The binder covers a largely helical surface of SKP1-like protein 11 from flowering plants (Mesangiospermae), where nonpolar side chains lie among charged and polar ones. All structures and binding effects described here are predicted by computation, and none has been measured.

Target sequence: MSSKMIVLMSSDGQSFEVEEAVAIQSQTIAHMVEDDCVADGIPLANVESKILVKVIEYCKKHHVDEANPISEEDLNNWDEKFMDLEQSTIFELILAANYLNIKSLLDLTCQTVADMIKGKTPEEIRSTFNIENDFTPEEEEAVRKENQWAFE

Starting minibinder, 89 residues: SARAMKRMIRALLKKLNRLDDKEAREIVINIFGVLVKIVFPDIDDDDESLDNLSPEELERRNQLLRLILKIAMRLYKKILKKIYKRRNQ

The two are predicted to dock like this:
């Protein structure tokens, strides 16, 4: 088994050395590897280090190790514990999975959000997704001005 | 009716397609679609399976669809914040 390593660089400037076989679970990264564009590392402009750590952890666990395979039940249990995260982190993982085109992670994170919705009243759902304000007042004004026509 | 639900989904997608930022819009539309399919797994089934919905069940599903849109719009704002920071670096 070849253990070729590649470097992923987060948006906030941290580097992560990852086995190529693990990293190519991302179709975005797989395409860059296919194009031989990985010599100096792969910059991931939309994924900060605290989220990239989680993405790498997921990809390592889901990488098939023929010497030590994991049962589907144990992997499902691991996924359940992996998703025991703050809501804001779950949303960040959704965005990262979509950006990196990791379908299984996108499905897992979206399933977690969907589970928060199922079986609840609209009022309970609204309370559950009382999402933190991600903008400062200055940033909110900038977003509003940029998109004013769309929100009228 | 099943047609009413599919019309609601189409209407919500039309609202998302009017979002200004192309990069953020494409991400949000994809995530909206995945969430709808997971919350309503029978949406891809034949129309016959959806014809058995009571009016009360249809209204509850439409309320959930509108809530999924609100979640998608929250994601849109979050994506715009990230894009804004990236573009200003």
């Amino acid at each position: 088994m070849s253990s070729k390593m590649i470097v992923l660089m987060s948006s906030d400037g941290q580097s992560f050395e990852v086995e190529e076989a693990v990293a190519i679970q991302s179709q975005t990264i797989a395409h860059m590897v296919e194009d031989d564009c990985v010599a100096d590392g792969i910059p991931l402009a939309n994924v900060e280090s605290k989220i990239l750590v989680k993405v790498i952890e997921y990809c390592k666990k889901h990488h098939v190790d023929e010497a030590n395979p994991i049962s589907e039940e144990d992997l499902n249990n691991w996924d359940e514990k992996f998703m025991d995260l703050e809501q804001s982190t779950i949303f960040e993982l959704i965005l990262a999975a979509n950006y990196l085109n990791i379908k299984s992670l996108l499905d897992l994170t979206c399933q977690t959000v969907a589970d928060m919705i199922k079986g609840k009243t609209p009022e309970e759902i609204r309370s559950t997704f009382n999402i933190e304000n991600d903008f400062t007042p200055e940033e909110e004004e900038a977003v509003r001005k940029e998109n004013q026509w769309a929100f009228e | 009716s099943a047609r009413a639900m599919k019309r609601m989904i189409r209407a919500l997608l039309k609202k998302l397609n009017r979002l200004d930022d192309k990069e953020a819009r494409e991400i949000v539309i994809n995530i909206f679609g995945v969430l709808v399919k997971i919350v309503f797994p029978d949406i891809d089934d034949d129309d016959e399976s959806l014809d058995n919905l009571s009016p009360e069940e249809l209204e509850r599903r439409n309320q959930l669809l509108r809530l999924i849109l609100k979640i998608a719009m929250r994601l849109y704002k979050k994506i715009l914040k990230k894009i804004y920071k990236r573009r200003n670096q």

On binder helix 2, I31, V34, L35, I38 and V39 cover a patch including target I94, C110, V113 and A114. On binder helix 4, L67, I71, L75 and I79 extend from target P122 and I125 to F91 and L95. Each mutant is made from, and compared with, the best design so far, called the parent.

V39W enlarges a helix 2 valine that rests against target A114. With this substitution, predicted binding drops. The mutant cannot be placed reliably on the target, so its contacts are unknown, but the indole may be too large for the space valine occupies.

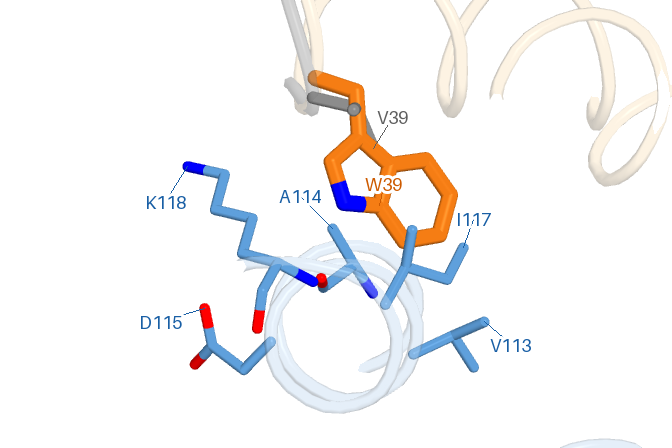
V39W laid onto the parent's pose, with the old side chain gray, the new one orange, and target V113, A114, I117 and K118 blue. Each close-up shows one of several predicted models, with close polar atoms joined by dashes; the text counts only contacts that most of the models share.

I38V shortens the adjacent isoleucine, which contacts target C110, Q111 and A114 and hydrogen-bonds through its backbone to target K118. The computed result is that binding deteriorates. Again no dependable placement emerges; valine plausibly has too little reach to cover this part of the target helix.

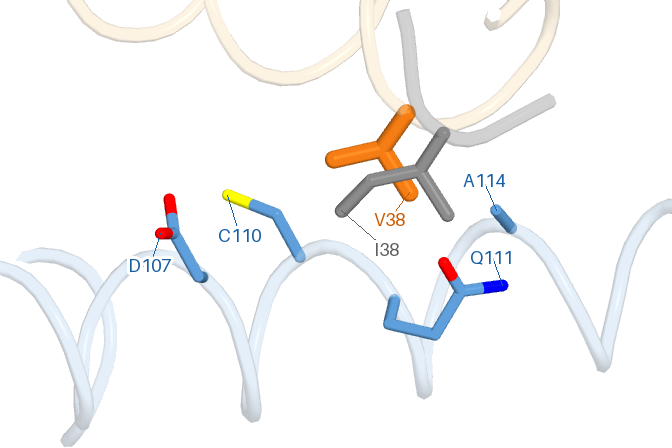
I38V beside target D107, C110, Q111 and A114.

I38K replaces the same isoleucine with a long, positively charged side chain. The modeled complex suggests that this tightens binding. Lysine gives up target A114 but retains C110, Q111 and the backbone bond to K118, and adds a salt bridge with target D107. Its methylene groups probably preserve nonpolar contact while its amine reaches the acid. I38K is carried forward.

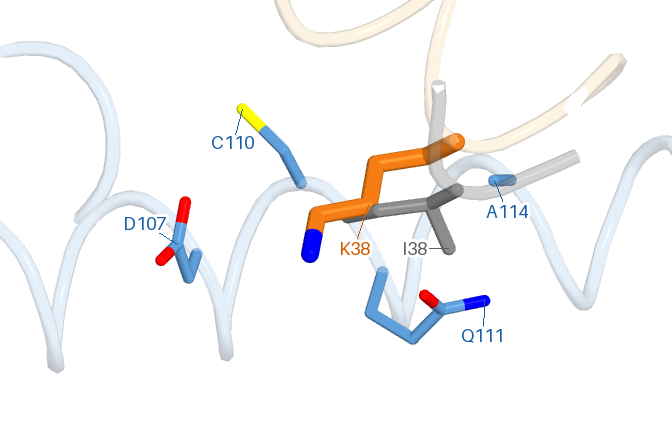
I38K beside target D107, C110, Q111 and A114.

L69Y alters a helix 4 leucine that has no persistent contact with the target. Predicted binding rises, and this mutant becomes the parent. The tyrosine meets target F135, a loop residue, and the binder shifts so that R7, M8 and L12 of helix 1 reach target N147, V143 and F135, respectively. The gain may reflect both the aromatic pairing and the wider footprint.

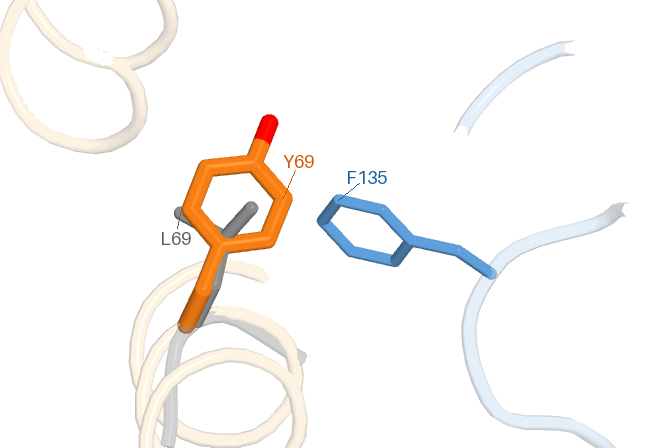
L69Y and target F135, with the earlier binder laid onto the mutant's pose.

K38R exchanges one basic residue for another. In this parent's model, the lysine lies along target D107, C110 and Q111 and makes the backbone bond to K118, though the salt bridge is absent. The prediction for K38R is that binding deteriorates. Arginine keeps the side-chain contacts and pairs with D107, but the backbone bond is lost. Its bulkier head may fit less well, so charge pairing alone appears insufficient.

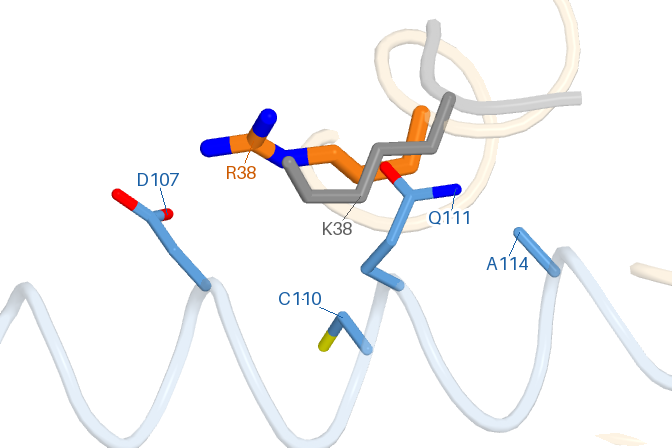
K38R beside target D107, C110, Q111 and A114.

L64I moves the branch point of a helix 4 side chain that only grazes target I125. Modeling suggests tighter binding than in the parent. Isoleucine settles against I125 and binder R60 gains target P122, while binder E59 no longer sits near the like charge of target E140. Closer fit and less repulsion may outweigh the lost contacts of binder I71 with target I117 and binder K82 with target L95. The parent now carries I38K+L64I+L69Y.

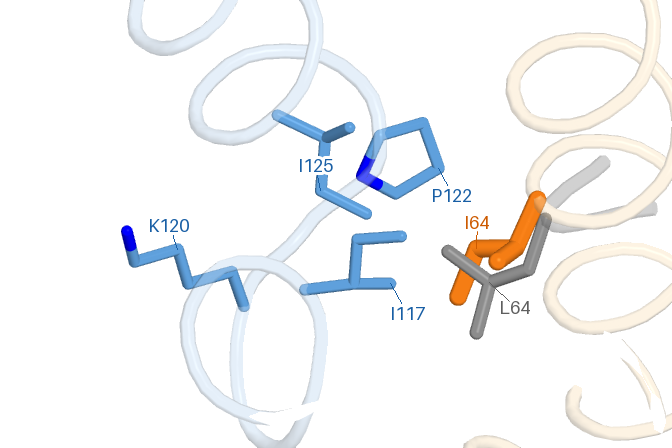
L64I among target I117, K120, P122 and I125.

A11E puts an acid on helix 1, where alanine lightly brushes target E146. Computed binding stays about level, and the parent is retained. The glutamate contacts E146 despite their shared charge, and binder R7, M8 and L12 lose target N147, V143 and F135. A hydrogen bond from binder K70 to the backbone of target E132, and contact between binder I71 and target I131, may compensate.

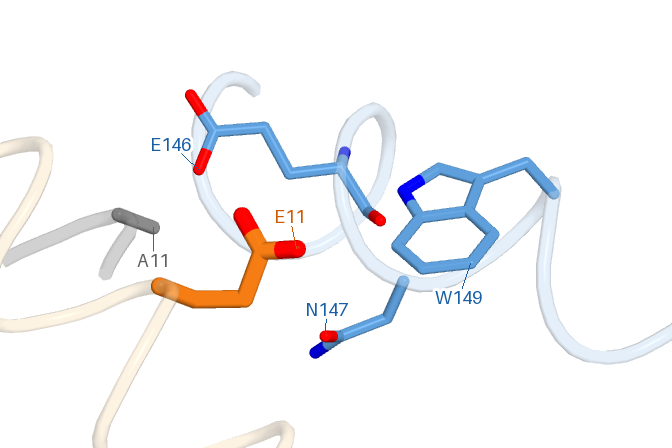
A11E near target E146, N147 and W149.

K70H replaces a helix 4 lysine that runs along target I131, D134 and F135 and hydrogen-bonds to the backbone of N133 and D134. The upshot is that predicted binding holds steady. Histidine keeps only I131, suggesting that the other loop contacts add little net benefit, as is common for interactions that compete with water.

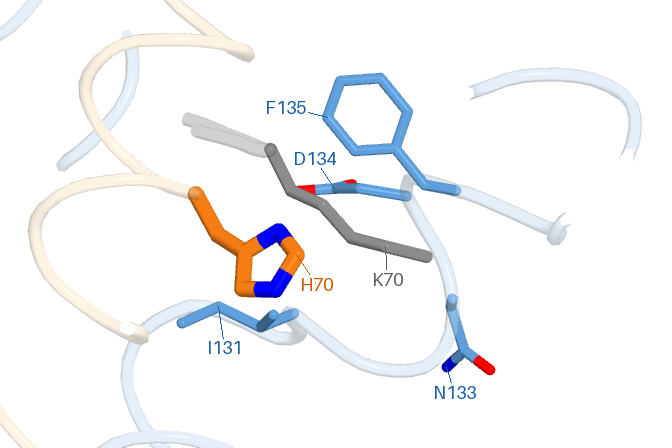
K70H beside target I131, N133, D134 and F135.

R66I removes a helix 4 arginine that leans on target F135 and forms a salt bridge with target E140. The model indicates essentially unchanged binding. Isoleucine contacts target F135 and V143, and binder N62 reaches target F151. These gains may offset the loss of the salt bridge, of binder R7's contact with target N147, and of those of binder L12 and Y69 with F135.

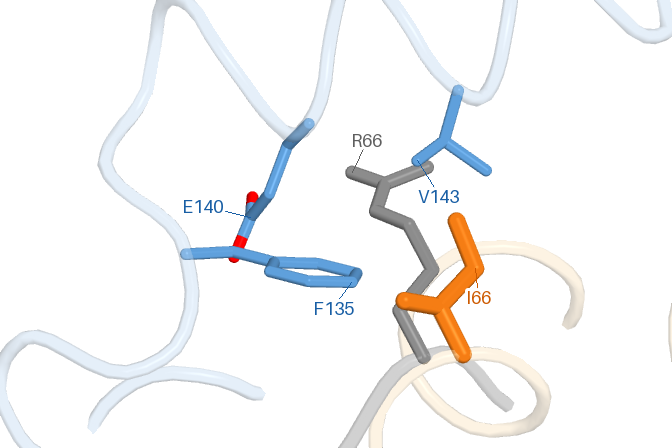
R66I near target F135, E140 and V143.

A11K places a positive charge where the binder's alanine skims target E146. Binding is expected to stay level. The lysine finds no lasting partner, and the helix 1 contacts lost with A11E disappear here too, while binder K70 gains a salt bridge with target D134. Position 11 seems too peripheral for either charge to help.

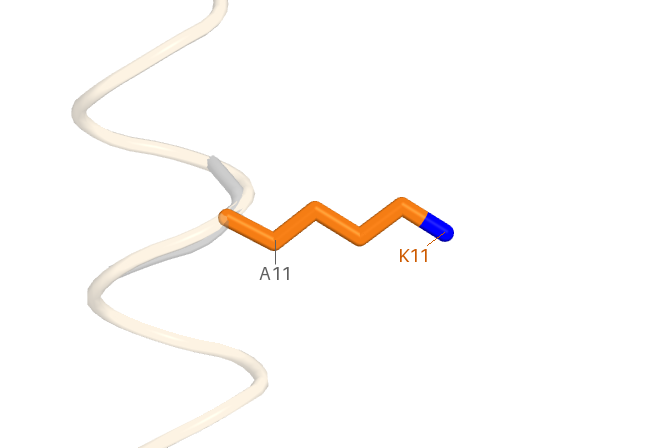
A11K, with the parent laid onto the mutant's pose and no target residue near enough to draw.

K38L removes the charge from a lysine that, in the current parent, forms a salt bridge with target D107, touches C110, and hydrogen-bonds to Q111 and, through its backbone, K118. In the calculation, binding holds steady. Leucine lies against target C110, Q111 and A114, and binder R7 loses target N147. Nonpolar contact apparently can stand in for the polar bonds. The parent keeps its lysine.

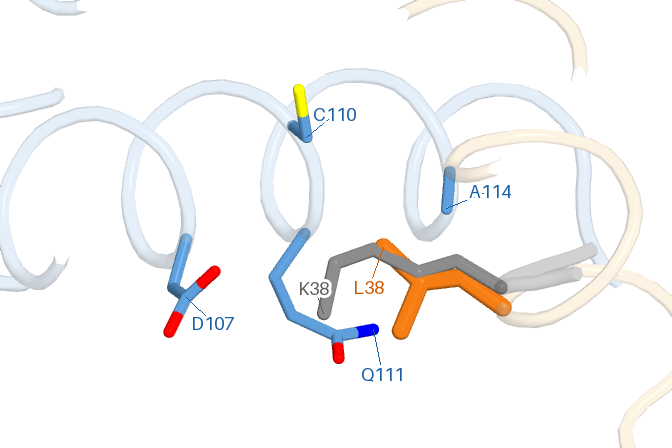
K38L beside target D107, C110, Q111 and A114.

K82F puts an aromatic ring in place of a helix 4 lysine paired with target E92. The modeled complex points to looser binding. Phenylalanine instead meets target N46 and E48, and binder K78 also loses its salt bridge with E92. Farther away, binder R7 trades target N147 for a hydrogen bond to the backbone of A150. Leaving E92 without these basic partners is the likeliest cost.

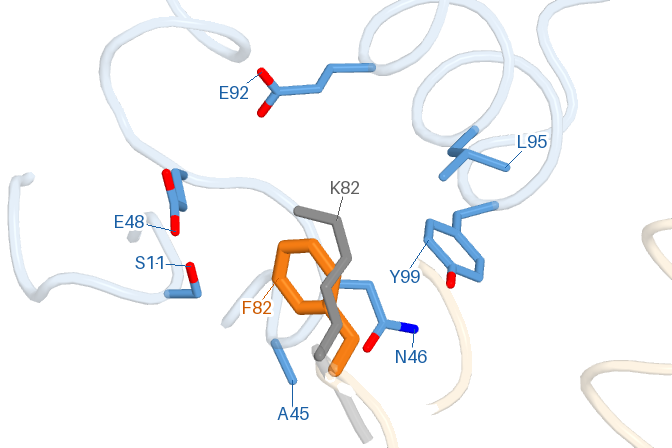
K82F among target N46, E48, E92, L95 and their neighbors.

R66S truncates the binder arginine that spans target F135 and E140. Predicted binding remains about level. Serine makes no consistent contact, and binder R7, M8 and L12 lose target N147, V143 and F135. The contacts do not explain why these losses are tolerated.

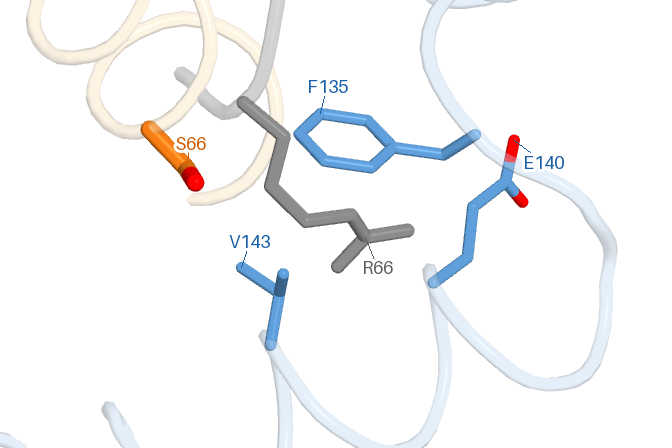
R66S near target F135, E140 and V143.

E23D shortens a helix 2 glutamate in marginal contact with target N46. The computed outcome is that binding holds steady. Aspartate has no stable partner, and binder R86 loses target A45; both contacts probably contribute little.

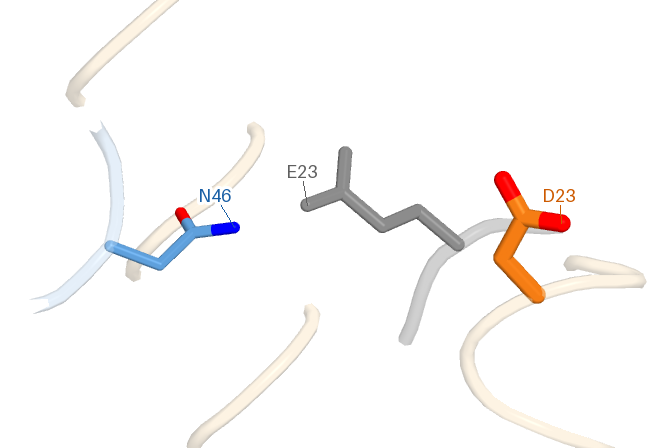
E23D near target N46.

N30Y replaces a helix 2 asparagine that hydrogen-bonds to target N98. Modeling suggests no appreciable change in binding. Tyrosine rests on target L106 and binder R7 gains target F151, so added surface contact may balance the missing hydrogen bond.

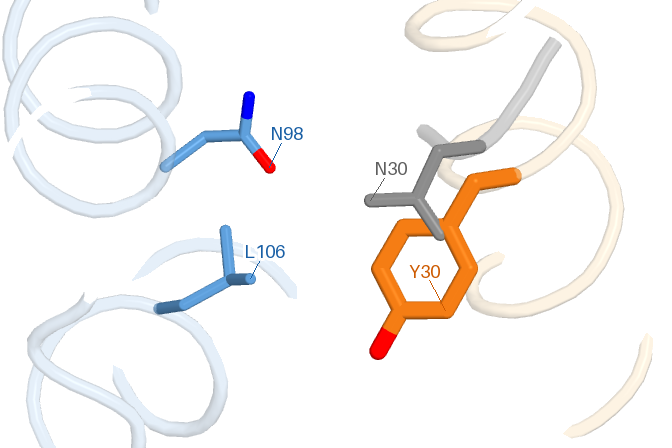
N30Y beside target N98 and L106.

K70S cuts back the binder lysine that contacts target I131, D134 and F135 and bonds to that loop's backbone. Predicted binding stays level. Like histidine, serine retains only I131, which supports the inference that the loop hydrogen bonds are dispensable.

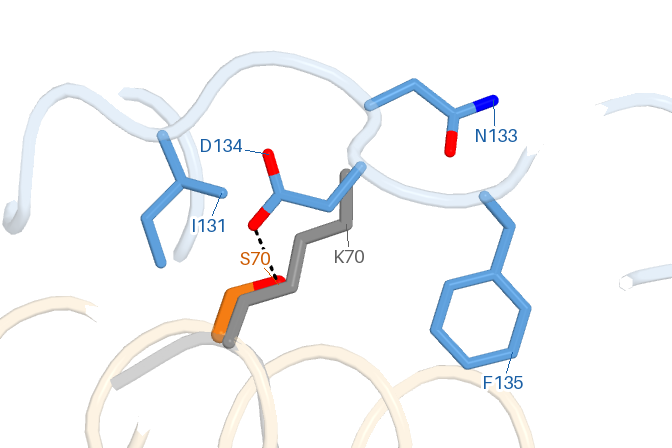
K70S beside target I131, N133, D134 and F135.

The best design in the series is I38K+L64I+L69Y, which has a confidently modeled interface and is predicted to bind far better than the starting design.

Final sequence: SARAMKRMIRALLKKLNRLDDKEAREIVINIFGVLVKKVFPDIDDDDESLDNLSPEELERRNQILRLIYKIAMRLYKKILKKIYKRRNQ

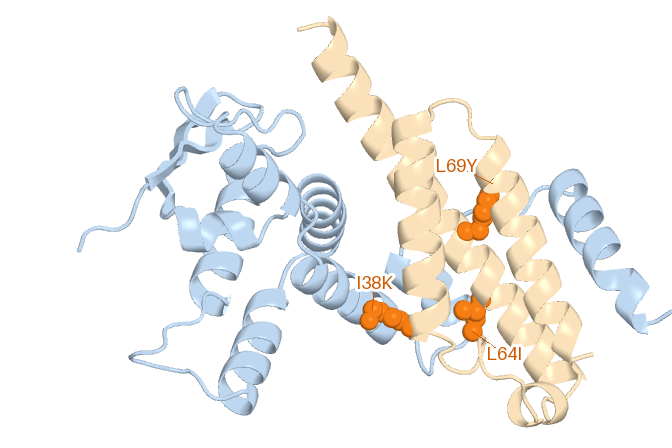
The final complex, with the target pale blue, the binder pale orange, and side chains that differ from the start as orange spheres.

The predictions favor a binder with a nonpolar center on two helices. Binder I31, V34, L35 and V39 cover target I94, C110, V113, A114 and I117, while binder L67, I71, L75 and I79 cover target F91, L95, I125 and F129. Of these binder positions only 39 is varied, so the others' roles are inferred from contacts. The models also favor isoleucine at binder position 64 against target I125, and tyrosine at 69 against target F135. At binder position 38, lysine reaching target D107 and leucine reaching target A114 serve about equally, and lysines at 78 and 82 suit target E92.

The predictions disfavor tryptophan at binder position 39, valine or arginine at 38, and phenylalanine at 82. Binder positions 11, 23, 30, 66 and 70 accept the single substitutions examined with little change in expected binding, so a modeled hydrogen bond or salt bridge does not by itself mark a position as essential.